Biochemist: This site on the AbiEii/AbiGii family nucleotidyl transferase toxin from an uncultured Roseobacter mixes greasy side chains with charged ones. How does a binder cover the former without stranding the latter away from water?

Target sequence: MPECTFWEKATAIHAYCLKGTFCGGGRCARHWYDLDCLDCIAIASEAIVDCRLAEDFANHKQHFFRETDQDGNVINCQAAVSGALYLIPSGEALEALTHDYQRMREAGLLQSDVLSFDTPIERTSNPQDRANAAHN

Starting minibinder, 88 residues: SLRRQLQLFRYMQESIKNYFLDQVDFLDPKYKELEKRIDKTADDKFRIFEKNILGDDSLSYEERDKKSIELLLIVKAKMQEIIDEEFA

Folding the sequences together gives this model.
Amino acid sequence: MPECTFWEKATAIHAYCLKGTFCGGGRCARHWYDLDCLDCIAIASEAIVDCRLAEDFANHKQHFFRETDQDGNVINCQAAVSGALYLIPSGEALEALTHDYQRMREAGLLQSDVLSFDTPIERTSNPQDRANAAHN
Amino acid sequence: SLRRQLQLFRYMQESIKNYFLDQVDFLDPKYKELEKRIDKTADDKFRIFEKNILGDDSLSYEERDKKSIELLLIVKAKMQEIIDEEFA
């Protein structure tokens, strides 16, 4: 049920952008690919206007996982769903994600003939802006 | 509503799955089998959620939410066991 995952991807991406670095297996770059796919088939639009679901999900997620940014401050999942969604990586985080995404493409783990990480990144400001505007 | 609780359960399962799979090197030869086991755990527990929580008309909204959280904790524990077995 792809439409059920928009806020899962959005809040995960938000947390990664605030951490500024990526540990683990490099799989995280896929979340930007998945978010872009959800937006391309207009599923994101239905999820974005469902502010109650976003709030309820953020509350549940905050209880199960406690994530901190690189300064040790708790990342606010509620901020992501209430107008402060941040989906655009920069600096070292962007470089690492670009590298991991290219590895995914070369390994055939992405289903379409996608070009580069620039594509989902360039498109990501649109759902970010729509989500932030919808919750004001 | 029952639809809202279903949506939340699926969102939370996806979060738990991604929490574990994001830690695994996607080029590791074990990754595809691990992903299958993780997905099966989610599917199996989703069937329990449908039958025993959504399908129980005697439960209030609050009782369903509490039971859903308890089941999600089991999902997390089972997925942790799977990860531990592969990398212990």
């Amino acid at each position: 049920m792809p439409e059920c995952t928009f806020w899962e991807k959005a809040t995960a991406i938000h947390a990664y952008c605030l951490k500024g670095t990526f540990c683990g297996g490099g799989r995280c770059a896929r979340h930007w690919y998945d978010l872009d796919c959800l937006d391309c088939i207009a599923i994101a639009s239905e999820a974005i206007v469902d502010c109650r679901l976003a709030e309820d999900f953020a509350n549940h997620k905050q209880h199960f996982f406690r994530e901190t940014d690189q300064d040790g401050n708790v990342i606010n999942c509620q901020a992501a769903v209430s107008g402060a969604l941040y989906l655009i990586p920069s600096g070292e985080a962007l470089e690492a994600l670009t590298h991991d995404y290219q590895r995914m493409r070369e390994a055939g783990l992405l289903q379409s003939d996608v070009l580069s990480f620039d594509t989902p990144i360039e498109r990501t400001s649109n759902p970010q802006d729509r989500a932030n505007a919808a919750h004001n | 509503s029952l639809r809202r609780q279903l949506q939340l359960f699926r969102y939370m399962q996806e979060s738990i799955k991604n929490y574990f799979l994001d830690q695994v090197d996607f080029l590791d030869p074990k990754y595809k089998e691990l992903e299958k086991r993780i997905d099966k755990t989610a599917d199996d527990k989703f069937r329990i959620f449908e039958k025993n929580i959504l399908g129980d008309d005697s439960l209030s909204y609050e009782e369903r939410d509490k039971k859903s959280i308890e089941l999600l904790l089991i999902v997390k524990a089972k997925m942790q066991e799977i990860i531990d077995e592969e990398f212990a």

Structural biologist: Its first helix lies along the site, with further contacts from the following loop and two other helices. All structures and binding effects here are computed estimates, untested by experiment.

Biochemist: Start with binder Tyr19 to Phe in the first helix and Val24 to Ile in the loop.

Structural biologist: The modelled interaction is essentially unchanged. Either ring rests against target Phe65, suggesting the hydroxyl is dispensable, and either loop residue only grazes target Gly25. The starting sequence remains the working design.

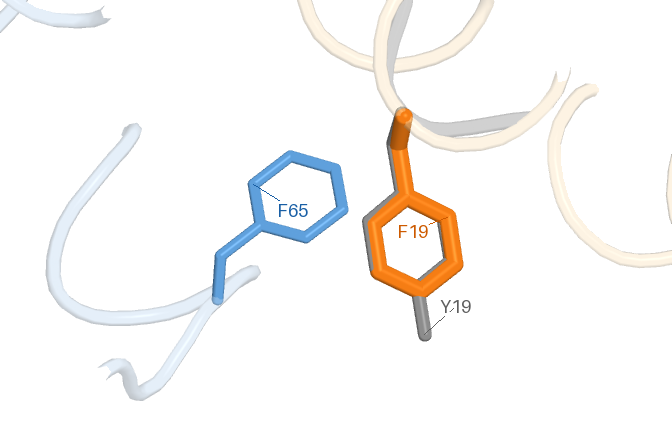
Binder Tyr19 to Phe beside target Phe65, with the old side chain gray, the new one orange and the target blue. These views use one predicted model apiece and draw its polar contacts as dashes; the text follows the consensus of the predictions, so the two can differ.

Biochemist: What about Asn18 to His and Asp22 to Asn, both in the first helix?

Structural biologist: That is expected to hurt badly, so neither stays. Asn18 hydrogen-bonds to target Glu8 and Arg27, while Asp22 bonds to target Tyr16 and His31 and forms a salt bridge with that arginine. The candidate cannot be placed reliably, perhaps because this polar network is disrupted.

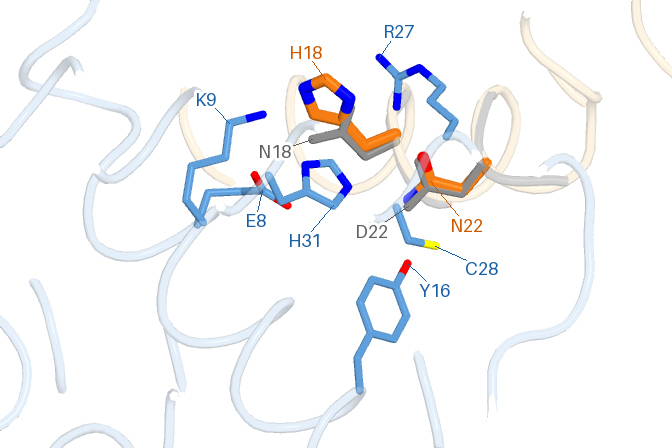
Binder Asn18 to His and Asp22 to Asn, overlaid on the earlier pose near target Glu8, Tyr16, Arg27 and His31.

Biochemist: And Ser15 to Arg, with Ile69 to Met in the third helix?

Structural biologist: The prediction hardly moves, and the working design stands. Arginine reaches further than serine and pairs with target Glu8, but repulsion from target Lys61 may cancel the benefit. Methionine keeps contact with target Phe64 and adds His60.

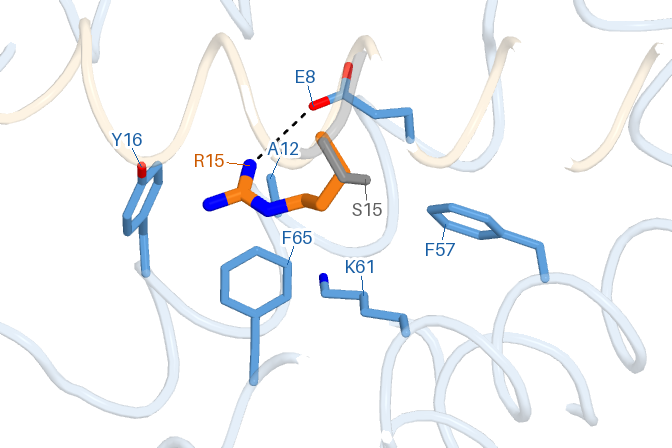
Binder Ser15 to Arg near target Glu8, Phe57, Lys61 and Phe65.

Biochemist: Take Tyr11 to Leu and Glu14 to Met, in the first helix.

Structural biologist: The modelled interaction gets stronger, and both enter the working design. Leucine gives up tyrosine's hydrogen bond to the target Cys4 backbone but still fits against target Cys4, Leu53 and Phe57. Methionine adds contact with target Thr5 and removes a negative charge beside target Glu8, plausibly easing repulsion.

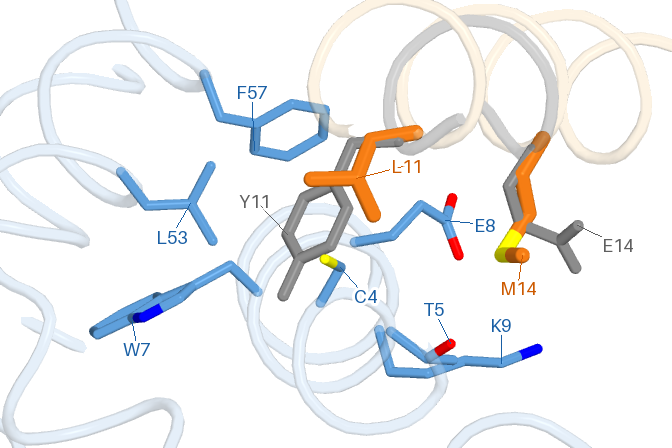
Binder Tyr11 to Leu and Glu14 to Met near target Cys4, Thr5, Glu8 and Phe57.

Biochemist: How about Ser15 to Thr, with Leu27 to Arg in the loop?

Structural biologist: These are expected to help, and both carry forward. Threonine trades serine's hydrogen bond to target Glu8 for packing against target Lys61 and Phe65. Binder position 27, previously only skimming the surface, now puts a positive charge near target Arg103, which loses its salt bridge to binder Asp25. The contacts don't readily explain the gain.

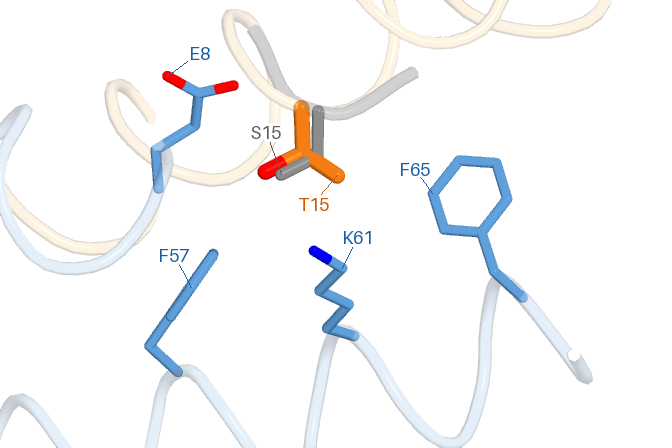
Binder Ser15 to Thr near target Glu8, Lys61 and Phe65.

Biochemist: What of Arg10 to Phe and Met12 to Ser, in the first helix?

Structural biologist: The modelled interaction strengthens, so the working design takes both. Phenylalanine covers target Met1 and Thr5, where arginine has no lasting contact. Serine gives up methionine's reach to target Phe57 and Lys61, but hydrogen-bonds to target His60 and still meets Phe64. Binder Thr15 also gains a bond to target Glu8. Either change could be responsible.

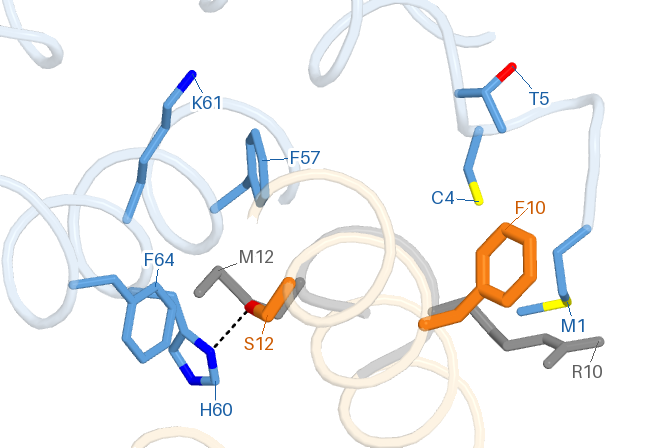
Binder Arg10 to Phe and Met12 to Ser near target Met1, Thr5, His60 and Phe64.

Biochemist: Consider Tyr19 to Glu, with Phe26 to Tyr in the loop.

Structural biologist: This candidate is expected to hurt and is set aside. Glutamate still touches target Phe65 but brings a like charge near target Glu67. Tyrosine gains a hydrogen bond to the target Met104 backbone while losing phenylalanine's contacts with target Arg103 and Ala107.

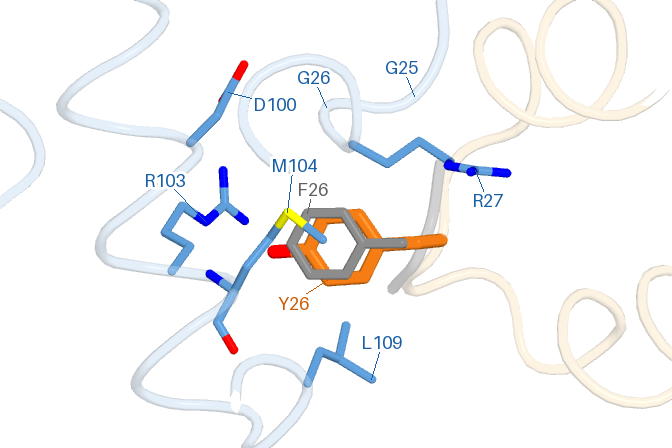
Binder Phe26 to Tyr near target Arg103, Met104 and Leu109.

Biochemist: In the third helix, Asp65 to Thr and Ile69 to Tyr?

Structural biologist: The modelled interaction gets much weaker, and both are dropped. Threonine loses aspartate's hydrogen bond to target His60. Tyrosine touches target His60 and His63 but, unlike isoleucine, misses Phe64. Both losses may matter.

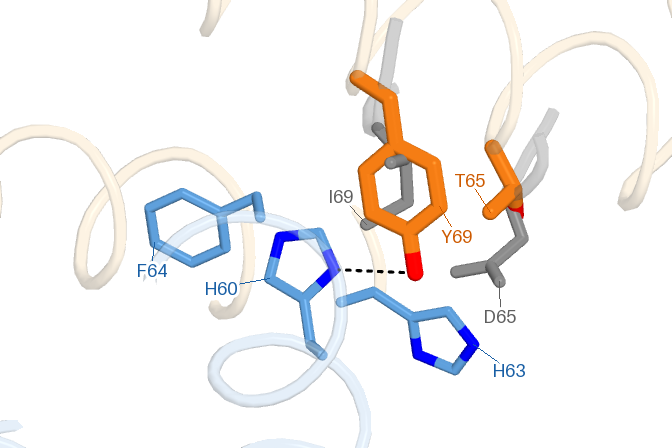
Binder Asp65 to Thr and Ile69 to Tyr near target His60, His63 and Phe64.

Biochemist: Suppose Arg3 to His in the first helix accompanies Tyr31 to His in the second.

Structural biologist: No real difference is expected, so the working design stays. Arginine's salt bridge to target Glu3 disappears, as does tyrosine's hydrogen bond to target Arg27. Those contacts apparently contribute little.

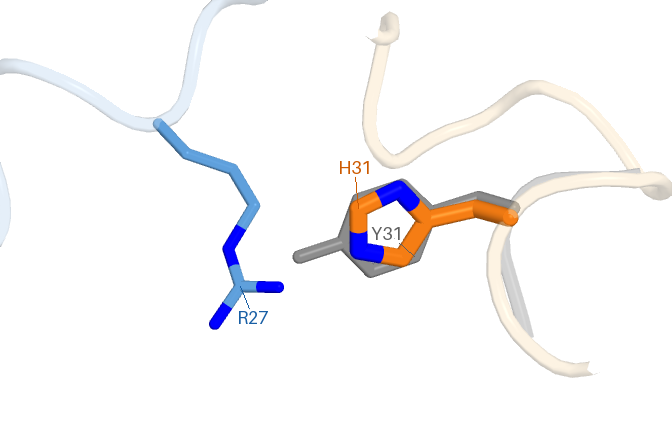
Binder Tyr31 to His beside target Arg27.

Biochemist: And Leu8 to Lys in the first helix, with Val24 to Leu?

Structural biologist: Together they are expected to hurt, and neither is kept. Lysine retains contact with target Asp56 and His60 but leaves Leu53 and Phe57, a greasy patch probably better suited to leucine. In the loop, the backbone hydrogen bond to target Gly25 shifts from binder Phe26 to Leu24.

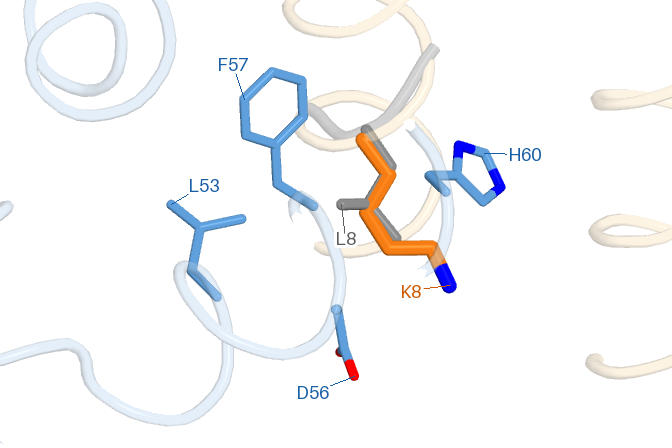
Binder Leu8 to Lys near target Leu53, Asp56, Phe57 and His60.

Biochemist: What happens with Ser12 to Gly, plus Leu72 to Ile in the third helix?

Structural biologist: The modelled interaction weakens, so both are discarded. Glycine loses serine's bond to target His60, scarcely reaches target Phe64, and generally destabilizes helices. Isoleucine meets that phenylalanine as leucine does, making glycine the likelier cause.

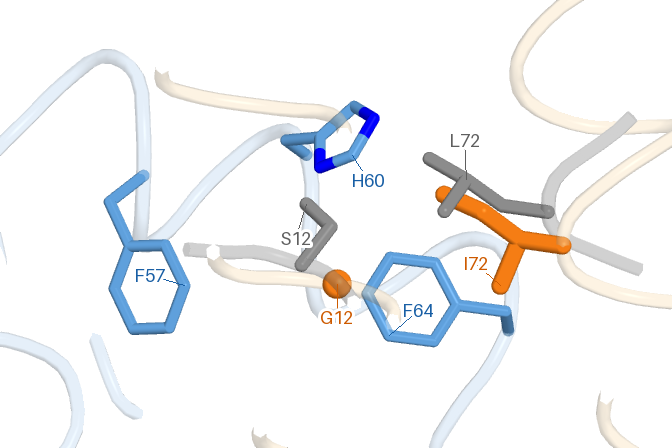
Binder Ser12 to Gly and Leu72 to Ile near target His60 and Phe64.

Biochemist: Try Met14 to Arg, with Leu73 to Glu in the third helix.

Structural biologist: That is expected to hurt considerably, and the working design holds. Arginine gains a salt bridge to target Glu8 but sits near positively charged target Lys9, and binder Thr15 loses its bond to that glutamate. Glu73 replaces hydrocarbon with charge against target Phe64, probably at a cost in shedding water.

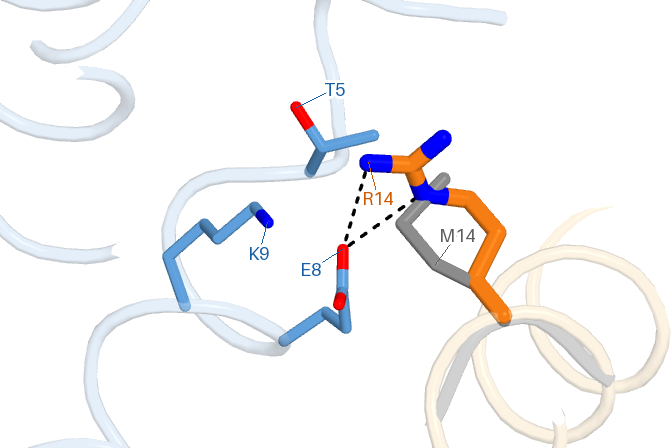
Binder Met14 to Arg near target Thr5, Glu8 and Lys9.

Biochemist: What about Ile16 to Gln in the first helix and Leu73 to Ser?

Structural biologist: The modelled interaction gets weaker, so neither carries forward. Isoleucine spans target Phe64 and Phe65, whereas glutamine meets only Phe65. Serine, shorter than leucine, merely brushes target Phe64. That ring seems to need nonpolar cover.

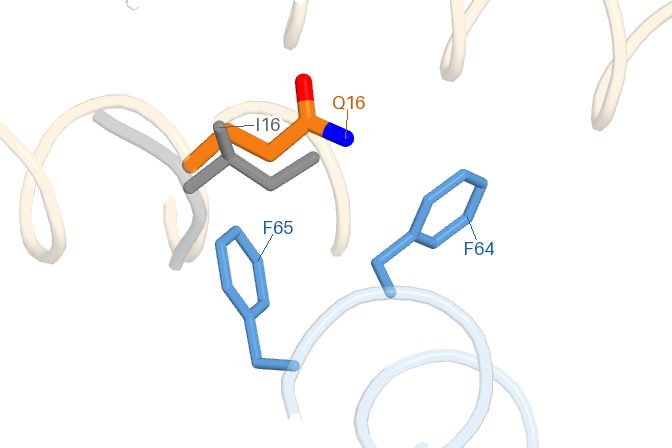
Binder Ile16 to Gln beside target Phe64 and Phe65.

Biochemist: How do Asn18 to Gln and Ile69 to Leu fare?

Structural biologist: They are expected to hurt and are left out. Glutamine keeps the hydrogen bond to target Arg27 but loses the one to target Glu8, suggesting asparagine has the length to bridge them. Leucine keeps all of isoleucine's partners.

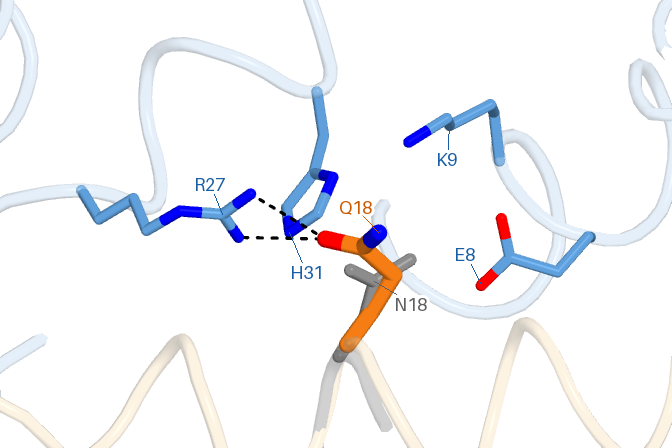
Binder Asn18 to Gln near target Glu8, Arg27 and His31.

Biochemist: Now Leu8 to Asn and Ser12 to Met.

Structural biologist: The modelled interaction weakens sharply, and neither stays. Asparagine holds only target Asp56, leaving Leu53 and Phe57 as lysine does. Methionine regains its original packing but forfeits serine's bond to target His60, while binder Thr15 loses contact with target Glu8 and Phe57.

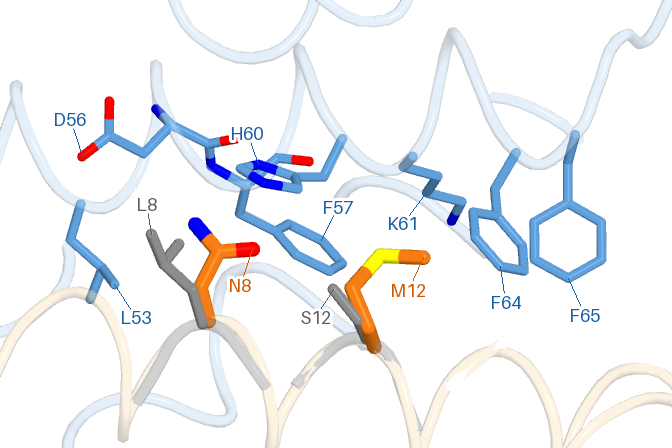
Binder Leu8 to Asn and Ser12 to Met near target Leu53, Phe57, His60 and Phe64.

Biochemist: And Gln7 to Gly in the first helix, with Phe26 to Trp?

Structural biologist: This pair is expected to hurt a great deal and is dropped. Glycine abandons glutamine's contacts with target Met1 and Cys4 and may loosen the helix. Tryptophan keeps phenylalanine's partners and adds target Arg27 and a bond to the target Gly26 backbone, so its contacts offer no obvious explanation.

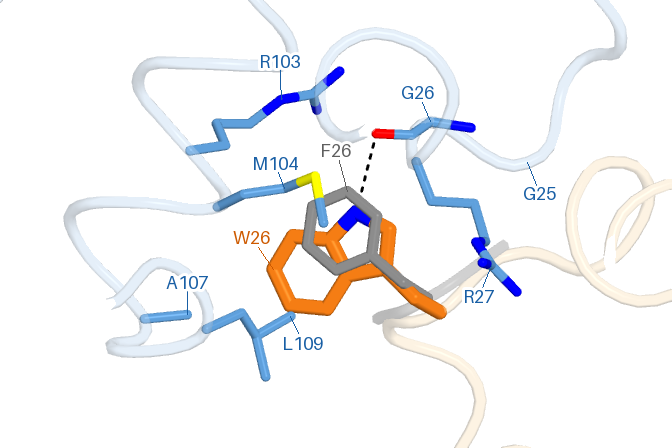
Binder Phe26 to Trp near target Gly26, Arg27, Arg103 and Met104.

Biochemist: What of Met14 to Phe and Leu73 to Val?

Structural biologist: The modelled interaction is weaker, leaving the working design in place. Phenylalanine adds target Lys9 to methionine's partners, and valine still reaches target Phe64. However, binder Gln7, Leu8 and Ser12 each lose a contact, perhaps because the helix shifts.

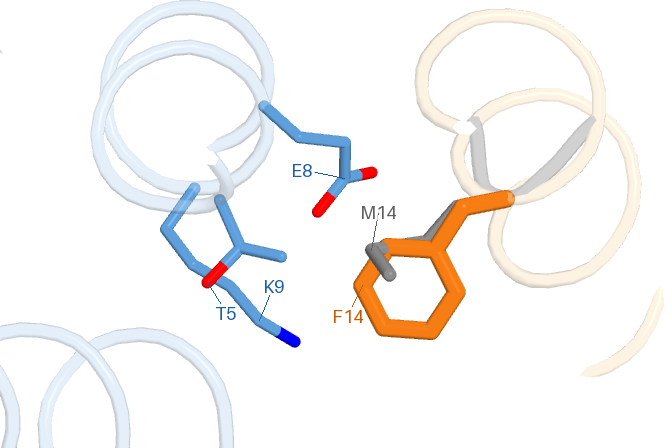
Binder Met14 to Phe near target Thr5, Glu8 and Lys9.

Biochemist: Take Thr15 to Ile and Gln23 to Leu, both in the first helix.

Structural biologist: These are expected to hurt, and neither is adopted. Isoleucine touches more of the target, adding Ala12, Lys61 and Phe65, but cannot supply threonine's hydrogen bond to target Glu8. Leucine settles against target Cys23, which glutamine only grazes. The extra packing apparently doesn't compensate.

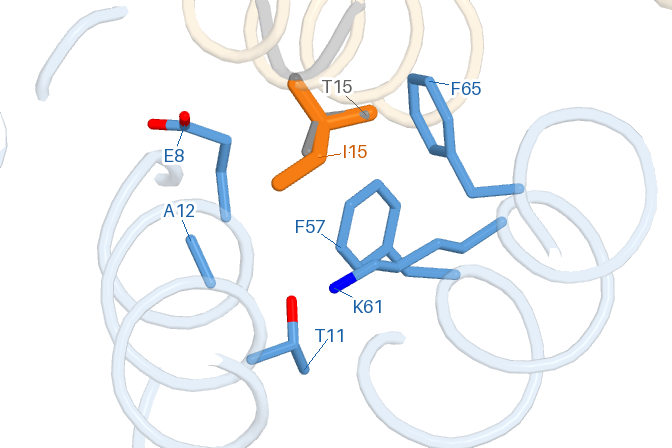
Binder Thr15 to Ile near target Glu8, Ala12, Phe57, Lys61 and Phe65.

Biochemist: Which design comes out best overall?

Structural biologist: The one combining Arg10 to Phe, Tyr11 to Leu, Met12 to Ser, Glu14 to Met, Ser15 to Thr and Leu27 to Arg. Its modelled interaction is much stronger than the starting design's.

Final sequence: SLRRQLQLFFLSQMTIKNYFLDQVDFRDPKYKELEKRIDKTADDKFRIFEKNILGDDSLSYEERDKKSIELLLIVKAKMQEIIDEEFA

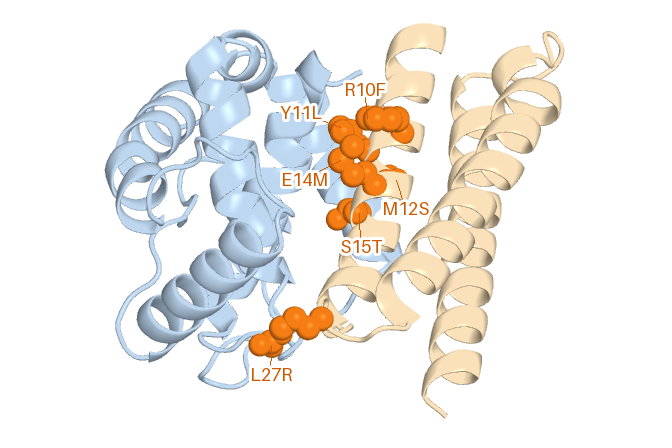
The final complex, with the target pale blue, the binder pale orange and side chains differing from the start as orange spheres.

Biochemist: So what does this target want?

Structural biologist: The changes come in pairs, so individual preferences are inferred. The predictions favor nonpolar cover: binder Phe10 and Met14 around target Thr5, binder Leu8 and Leu11 over target Phe57, and binder Ile16, Ile69, Leu72 and Leu73 around target Phe64. They also favor an aromatic ring at binder position 19, and binder Phe26 against target Met104 and Leu109.

Between these patches, they favor short polar side chains: binder Ser12 and Asp65 for target His60, binder Thr15 and Asn18 for target Glu8, and binder Asp22 for target Tyr16, Arg27 and His31.

They argue against polar or charged replacements at binder positions 8, 16 and 73, glycine in the first helix, and trading those short hydrogen-bonding side chains for bulk.